# Editing a nanobody against a DUF3194 domain protein

The starting design is a nanobody modelled against a DUF3194 domain-containing protein from Thermoprotei, with its CDR3 loop lying along a target strand and the neighbouring helix.

Target sequence: MAEQPLRKKLSKEDLEKIVEAIFEAAEREVERVRKELSLPSIDYELNVEVMDGPFYTFNVSLNLRSRFSSGKLQAAAGKVLEQIFSRIDKIMRERGYEER

Starting nanobody: QVQLVESGGGLVQAGGSLRLSCAASGFTDNNYYVHWYRQAPGKEREWVAAIDWSDGTIHYADSVKGRFTISRDNAKNTVYLQMNSLKPEDTAVYYCNVDRRRGLAGRGSYWGQGTQVTVSS

In silico complex, binder last:
């Protein structure tokens, strides 16, 4: 019996569900930001890359645009990313992945 | 603001050595990982090595163990990748990446521009 590290591997299906959750969370959180900032719309671009290593890395790139506000949008993008990663961590814990 | 600058790439014959550098600036603490990734044309980006800046823990991909050594210079905020016994299959653009992980997943937060390593047979 090979000794497993203290960390369970995620299946391909788990990783696919996480990527799907990233896109769903981004859409939801950008709409919440739109309402919070009282903007008529926010355009965004979202790119996701999953990489291996000593831990799973989700390289999430989020760019927000609105012609009506520039000063608070940068900070808002950071908050959206934090919510996205909070969702990723929750899914990973539910699937038995844990920090070593 | 965070900035990463890779250097040290070049053309080398098989069996040769190169040392890559990743100079980092703009960090206010030691709570991050420094990774080296590489990407050959037409392939997905491949993880190579990592060092946890907070405690010095080092990890290597199986394909480079025994040939590559990651190290750091705390005074210069610089990470090195010493690549020995180079093979043509090590040919790639090598990227430095800093990851300020706060939970279970890495975030791939900051990337350098990459440095080309070409190993001729």
């Amino acid at each position: 019996m090979a000794e497993q590290p203290l960390r369970k591997k995620l299946s391909k299906e788990d990783l696919e569900k996480i990527v799907e959750a990233i896109f769903e969370a981004a859409e939801r959180e950008v709409e919440r930001v739109r309402k919070e900032l009282s903007l008529p719309s926010i355009d965004y671009e979202l790119n996701v890359e999953v990489m291996d290593g000593p831990f799973y890395t989700f390289n999430v790139s989020l760019n927000l645009r609105s012609r009506f506000s520039s000063g608070k949008l940068q900070a808002a993008a950071g908050k959206v990313l934090e919510q996205i990663f909070s969702r990723i961590d929750k899914i990973m814990r539910e699937r038995g992945y844990e920090e070593r | 603001q965070v900035q990463l600058v890779e250097s040290g790439g070049g053309l080398v014959q098989a069996g040769g050595s190169l040392r890559l550098s990743c100079a980092a600036s703009g960090f206010t603490d030691n709570n991050y990982y420094v990774h080296w990734y590489r990407q050959a044309p037409g392939k997905e980006r491949e993880w190579v090595a990592a060092i946890d800046w907070s405690d010095g823990t080092i990890h290597y991909a199986d394909s480079v163990k025994g040939r590559f050594t990651i190290s750091r210079d705390n005074a210069k905020n610089t990470v090195y990748l010493q690549m020995n016994s180079l093979k043509p299959e090590d040919t790639a653009v090598y990227y430095c990446n800093v990851d300020r992980r706060r939970g279970l997943a890495g975030r791939g937060s900051y990337w350098g521009q990459g440095t080309q390593v070409t190993v001729s047979s």

Residues are numbered sequentially along each chain, without an antibody numbering scheme. In CDR3, Gly106 pairs with the target strand, Leu104 nestles by the end of the helix, and Arg107 reaches the target's Glu82 and Phe85. The binder's Tyr33, His35, Tyr37, Trp47, Ala50, His59 and Trp111 surround the target's Met51 to Phe55 stretch.

All structures and outcomes here are computed predictions, untested by experiment. Each step edits the best design so far, and its edits are kept only if it ranks better.

## 1. Arg107Lys

The binder's Arg107 forms a salt bridge with target Glu82 and leans on Phe85. What happens with lysine there?

Result: The design ranks far worse and has no reliable predicted placement. Lysine keeps the charge, so arginine's reach or its flat end against Phe85 may matter more.

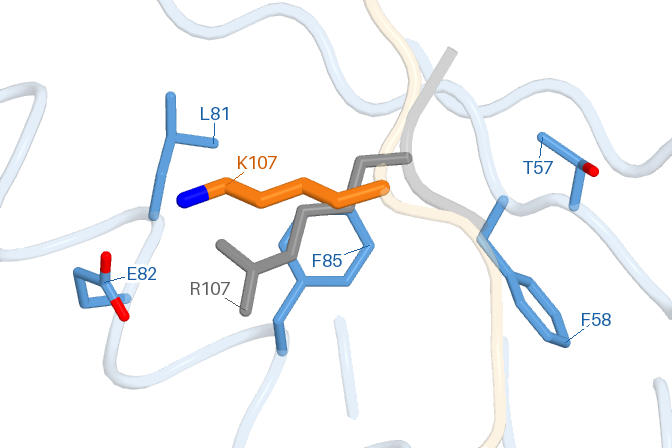
Arg107Lys, with the old side chain gray, the new one orange and target residues, including Glu82 and Phe85, blue. Each close-up shows one of several predicted models, with close polar atoms joined by dashes; some don't hold up in repeat predictions, and the text doesn't count them.

## 2. Leu104Asn

Binder Leu104 sits against target Met92, Arg93, Tyr97, Glu98 and Glu99, its backbone hydrogen-bonded to Asp89. How does asparagine fare?

Result: It ranks far worse, leaving the complex uncertain. A small polar amide probably suits the greasy surfaces of Met92 and Tyr97 poorly.

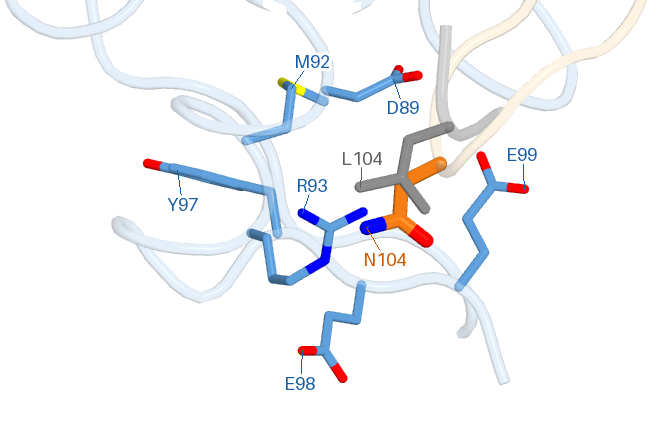
Leu104Asn beside target Met92, Arg93 and Tyr97.

## 3. Arg101His + Gly106Thr + Arg107Gln

Binder Arg101 touches target Phe55, pairs with Glu99 and lies near the like-charged Arg7. Gly106 bonds to the backbone of target Tyr56 and Phe58, while Arg107 meets Glu82 and Phe85. What if all three change?

Result: The variant ranks far worse, with no dependable pose. Giving up the salt bridges could contribute, but no edit can be singled out.

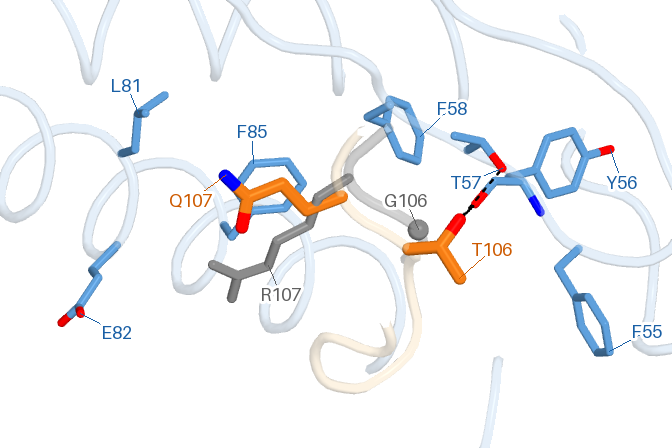
Gly106Thr + Arg107Gln near target Tyr56, Phe58, Glu82 and Phe85.

## 4. Asp99Asn

The binder's Asp99 only grazes target Phe55 and Thr57. What does its neutral counterpart do?

Result: The design ranks better, and Asn99 is kept. It hydrogen-bonds to target Thr57, plausibly because an amide can donate a bond where a carboxylate cannot. Elsewhere, binder Tyr37 gains a bond to the backbone of target Asp52 and Arg102 engages Phe85 and Ser86, while Ala105 loses its backbone bond to Asp89.

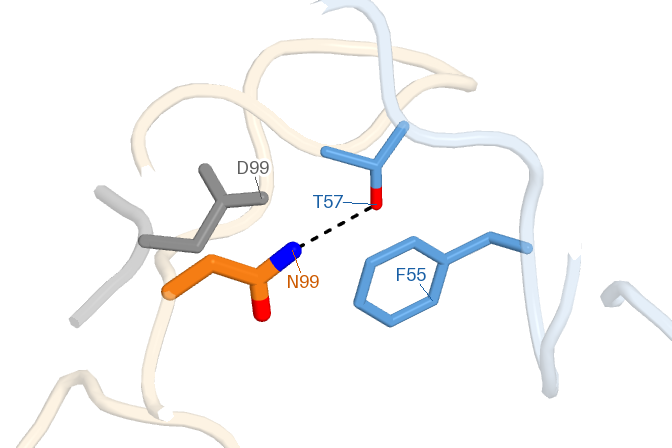
Asp99Asn beside target Phe55 and Thr57.

## 5. Arg101Glu + Gly106Gln + Gly108Gln

Binder Arg101 rests on target Phe55, and the glycines make backbone bonds to the target strand, Gly106 at Tyr56 and Phe58, Gly108 at Asn59. How do a reversed charge and two glutamines compare?

Result: They rank far worse, and the binder cannot be placed with confidence. Repulsion from target Glu99 or crowding along the strand may be responsible.

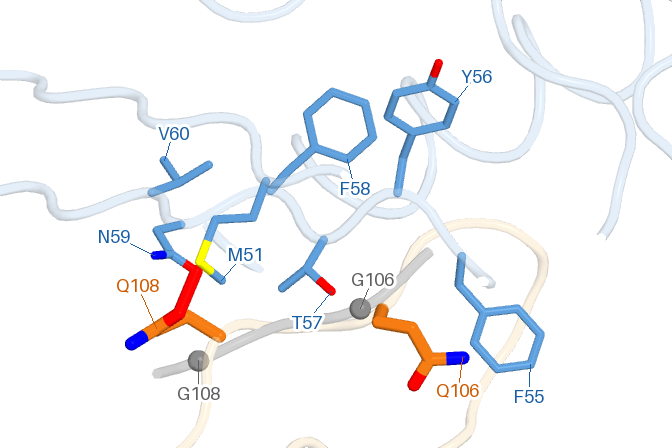
Gly106Gln + Gly108Gln along target Tyr56, Phe58 and Asn59.

## 6. Asn97Phe + Gly106His + Ser109Asn

Binder Asn97 brushes target Met51, Ser109 brushes Met51 and Asn59, and Gly106 pairs with the strand. What comes of enlarging all three?

Result: This combination ranks worse. His106 keeps the pairing and contacts target Phe55 and Thr57, Phe97 also meets Thr57, and Asn109 skims Asn59. Binder Asn99 loses its bond to Thr57, and His35 and Ala50 leave target Pro54, suggesting that the added bulk displaces useful contacts.

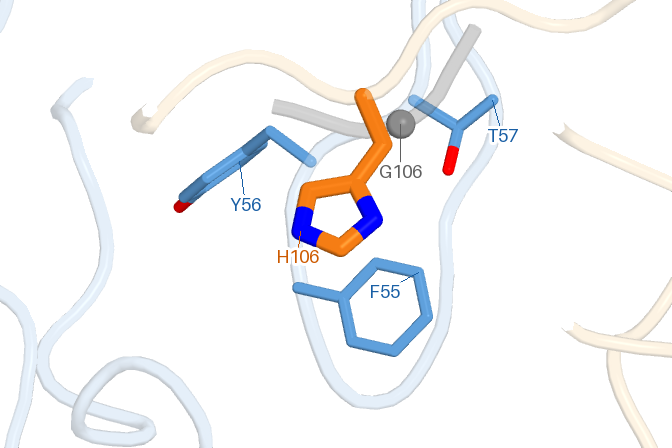
Gly106His beside target Phe55, Tyr56 and Thr57.

## 7. Leu104Phe

Binder Leu104 now lies against target Met92, Arg93, Tyr97 and Glu98. How does an aromatic ring do there?

Result: It ranks worse. The binder shifts, with Phe104 still at this patch and new backbone bonds to target Phe58 and Val60. The hydrogen bonds from Asn99 to target Thr57 and from Arg102 to Ser86 disappear, which may outweigh the gains.

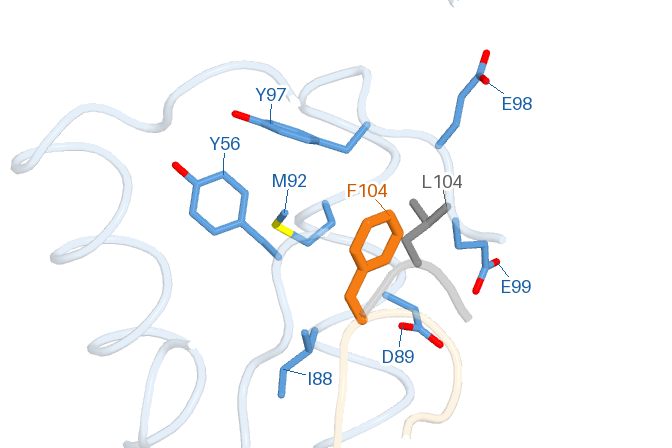
Leu104Phe among target Asp89, Met92 and Tyr97.

## 8. Tyr33Phe + Leu104Ile + Ser109Asp

In CDR1, Tyr33 contacts target Phe55. In CDR3, Leu104 occupies the target's Met92 patch and Ser109 skims Met51 and Asn59. What follows from two conservative edits and an added acid?

Result: The design ranks far worse and yields no trustworthy pose, so contacts cannot explain the drop.

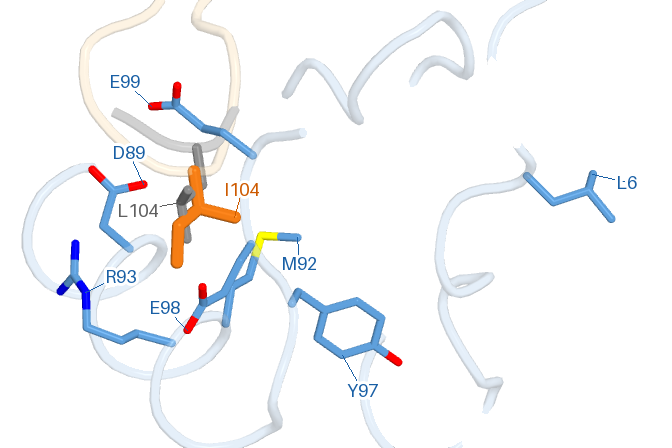
Leu104Ile near target Met92, Arg93 and Tyr97.

## 9. Asn99Arg + Leu104Gly + Ala105Leu

Binder Asn99 bonds to target Thr57, Leu104 covers the Met92 patch, and Ala105 touches Phe58. What if the loop's bulk is redistributed?

Result: With its position unresolved, the variant ranks far worse. Stripping away the side chain at 104 is a plausible cause, though the other edits may share the blame.

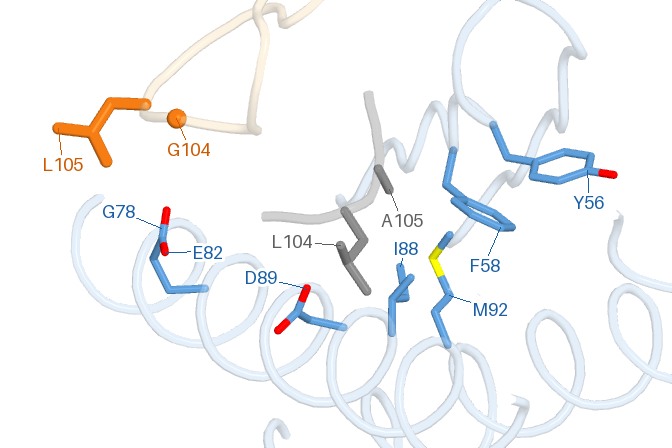
Leu104Gly + Ala105Leu laid onto the earlier pose, near target Phe58, Asp89 and Met92.

## 10. Leu104Asp

The binder's Leu104 touches target Arg93 as well as Met92, Tyr97 and Glu98. What does a negative charge do here?

Result: Aspartate ranks far worse, and no clear pose emerges. It probably sacrifices hydrophobic contact while bringing like charge near target Asp89 and Glu98.

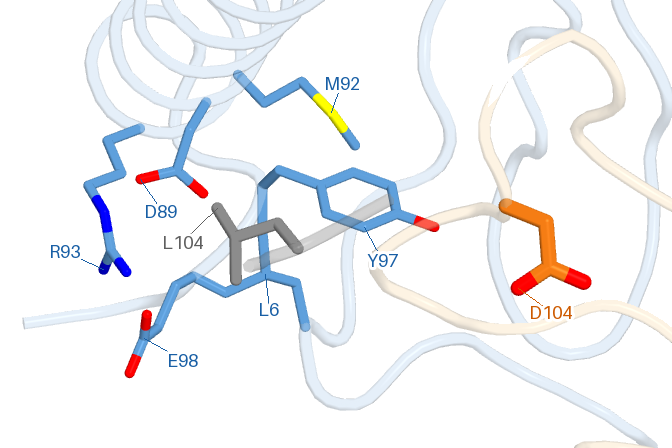
Leu104Asp laid onto the earlier pose, near target Asp89, Met92 and Glu98.

## 11. Ala105Pro + Arg107Trp + Gly108Leu

Binder Ala105 touches target Phe58, Arg107 meets Glu82 and Phe85, and Gly108 bonds through its backbone to Asn59. How does a more hydrophobic loop fare?

Result: It ranks far worse. In a shifted pose, Pro105 meets target Leu81, Leu108 meets Asn59, and Trp107 only grazes Asn59 and Val60. Binder Asn99 switches from Thr57 to Asn59, Arg101 leaves Phe55, and Arg102 loses a salt bridge to Glu82. Adding proline and removing glycine may restrict the loop's shape.

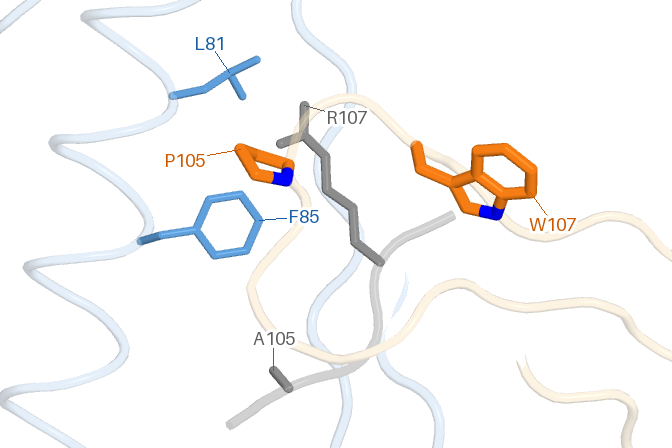
Ala105Pro + Arg107Trp near target Leu81 and Phe85, with the old binder laid onto the new pose.

## 12. Ala105Tyr + Gly106Glu + Arg107Trp

Binder Ala105 rests on target Phe58, Gly106 pairs with the strand, and Arg107 engages Glu82 and Phe85. What about two aromatics flanking an acid?

Result: The design ranks better, and all three edits carry forward. The pose shifts, and Tyr105 lies against target Phe58, Phe85, Ile88, Asp89 and Met92, hydrogen-bonding to Asp89 and the Phe85 backbone. Glu106 keeps the strand pairing and touches Phe55 and Thr57, while Trp107 covers Phe85. Binder Arg102 gains a salt bridge to Asp89, and Ser109 bonds to Asn59. Fuller packing between strand and helix may explain the shared gain, despite some lost contacts with the target's Asp52 to Phe55 loop.

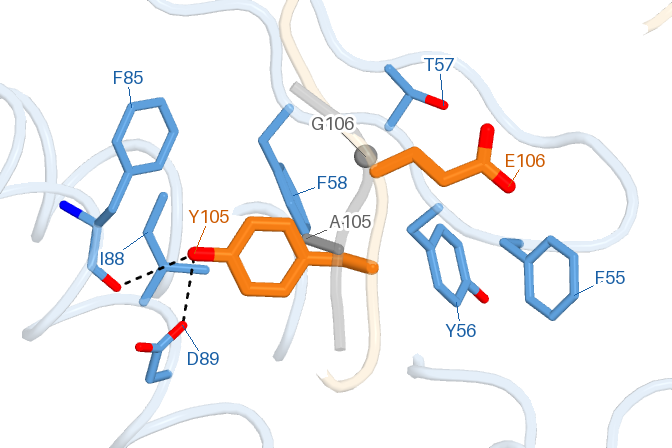
Ala105Tyr + Gly106Glu among target Phe55, Phe58, Phe85 and Asp89.

## 13. Tyr33Asn + Arg102Lys + Tyr105Thr

Binder Tyr33 touches target Phe55, Arg102 forms salt bridges with Glu82 and Asp89, and Tyr105 spans strand and helix. What do smaller side chains bring?

Result: Together they rank far worse. Asn33 still touches Phe55, but Lys102 lies on target Phe85 and Ser86 without salt bridges, and Thr105 reaches only Met92. Thinner contact with the helix is a likely cause.

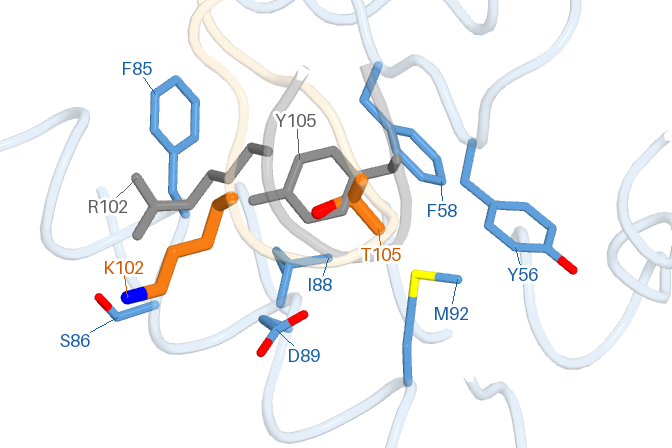
Arg102Lys + Tyr105Thr near target Phe85, Ser86, Asp89 and Met92.

## 14. Ile58Val + Asn97Ser + Ser109Asn

The binder's Ile58, in CDR2, has no consistent target contact. Its Asn97 brushes target Met51, and Ser109 hydrogen-bonds to Asn59. How do these modest edits play out?

Result: The variant ranks far worse and lacks a reliable pose. Disturbed bonding to Asn59 is one possibility, a change in the loop's support another.

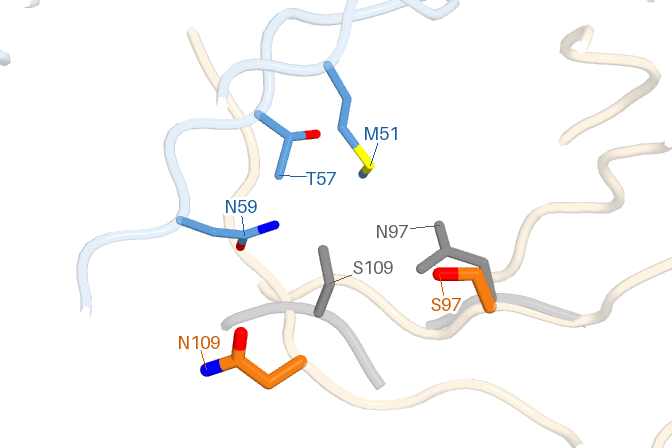
Asn97Ser + Ser109Asn laid onto the earlier pose, near target Met51, Thr57 and Asn59.

## 15. Ile58Thr + Arg100Ala + Ser109Asn

Neither Ile58 nor Arg100 of the binder holds a lasting target contact, whereas Ser109 bonds to target Asn59. Where does this trio land?

Result: It also ranks far worse, its placement uncertain. The recurrence of Ser109Asn casts suspicion on it, but that edit is never tested alone, and binder position 58 changes again too.

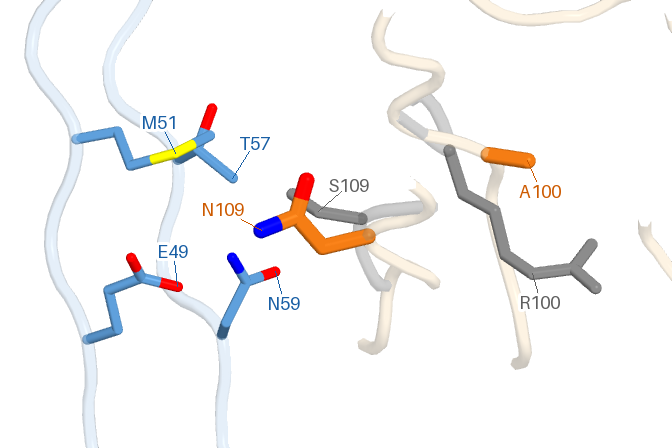
Arg100Ala + Ser109Asn laid onto the earlier pose, near target Glu49, Met51 and Asn59.

## 16. Leu104Phe + Tyr105Ala + Glu106Ser

In the best design so far, Leu104 touches target Tyr97 and Glu98, Tyr105 spans strand and helix, and Glu106 pairs with Tyr56 and Phe58. What if the aromatic ring moves back one position and serine takes 106?

Result: The design ranks better, and the edits are kept. In a shifted pose, Phe104 contacts target Phe55, Asp89, Met92, Arg93, Tyr97, Glu98 and Glu99, with backbone bonds to Phe58 and Asp89. Ala105 touches Phe85, while Ser106 pairs with the backbone of Phe58 and Val60 and bonds to Asn59. Binder Tyr33 leaves Phe55, and Arg102 loses its bridge to Asp89. Since Leu104Phe alone ranks worse in step 7, the ring's value probably depends on its neighbours.

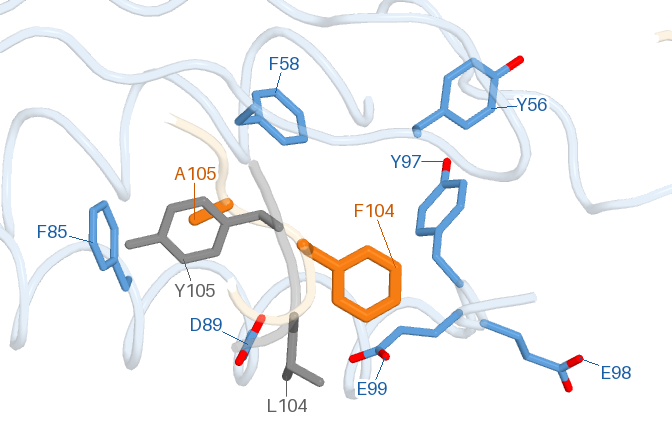
Leu104Phe + Tyr105Ala near target Phe58, Phe85 and Tyr97, with the old binder laid onto the new pose.

## 17. Arg102Ala + Ala105Ser + Ser106Gly

Binder Arg102 engages target Glu82, Phe85 and Ser86, Ala105 touches Phe85, and Ser106 bonds along the strand. What is the effect of trimming two side chains and adding a hydroxyl between them?

Result: The design ranks far worse, without a convincing pose. Losing arginine's helix contacts and loosening the loop with glycine could both contribute.

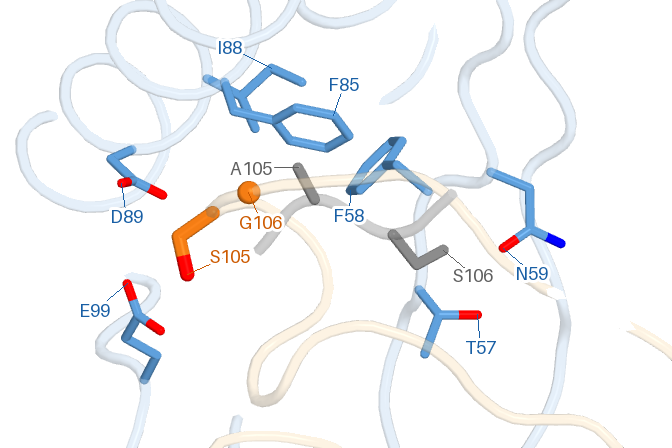
Ala105Ser + Ser106Gly near target Phe58, Asn59 and Phe85.

## The final design

The best design overall comes from step 16 and carries Asp99Asn + Leu104Phe + Gly106Ser + Arg107Trp. It ranks far better than the start, and its predicted interface is moderately confident.

Final nanobody: QVQLVESGGGLVQAGGSLRLSCAASGFTDNNYYVHWYRQAPGKEREWVAAIDWSDGTIHYADSVKGRFTISRDNAKNTVYLQMNSLKPEDTAVYYCNVNRRRGFASWGSYWGQGTQVTVSS

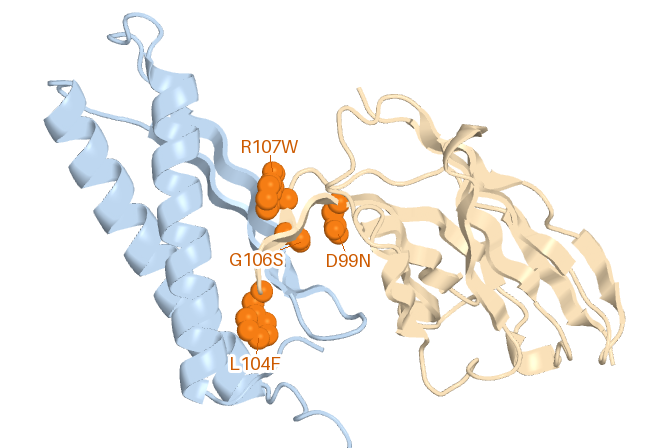
The final complex, with the target pale blue, the binder pale orange and side chains that differ from the start as orange spheres.

## What does this target want from a binder?

The predictions favor a CDR3 that pairs backbone to backbone with the target strand around Phe58 while covering the adjacent helix. Binder position 104 suits a sizeable hydrophobic side chain against target Met92 and Tyr97: leucine, or phenylalanine alongside Ala105, Ser106 and Trp107. Position 106 works largely through its backbone and accepts glycine, glutamate or serine, depending on its neighbours.

On the helix, the favored designs set a broad, flat group at binder position 107, arginine or tryptophan, against target Phe85, with Arg102 reaching Glu82. Asparagine at binder position 99 is the only improvement traced to a single edit. Outside CDR3, the binder's Tyr37, Trp47, His59 and Trp111 supply aromatic contacts to target Met51 through Pro54, though no step varies them.

The predictions argue against asparagine or aspartate at 104 and lysine at 107. More tentatively, because the edits come in groups, they disfavor proline at 105 and replacing the binder's Arg102, Gly108 or Ser109.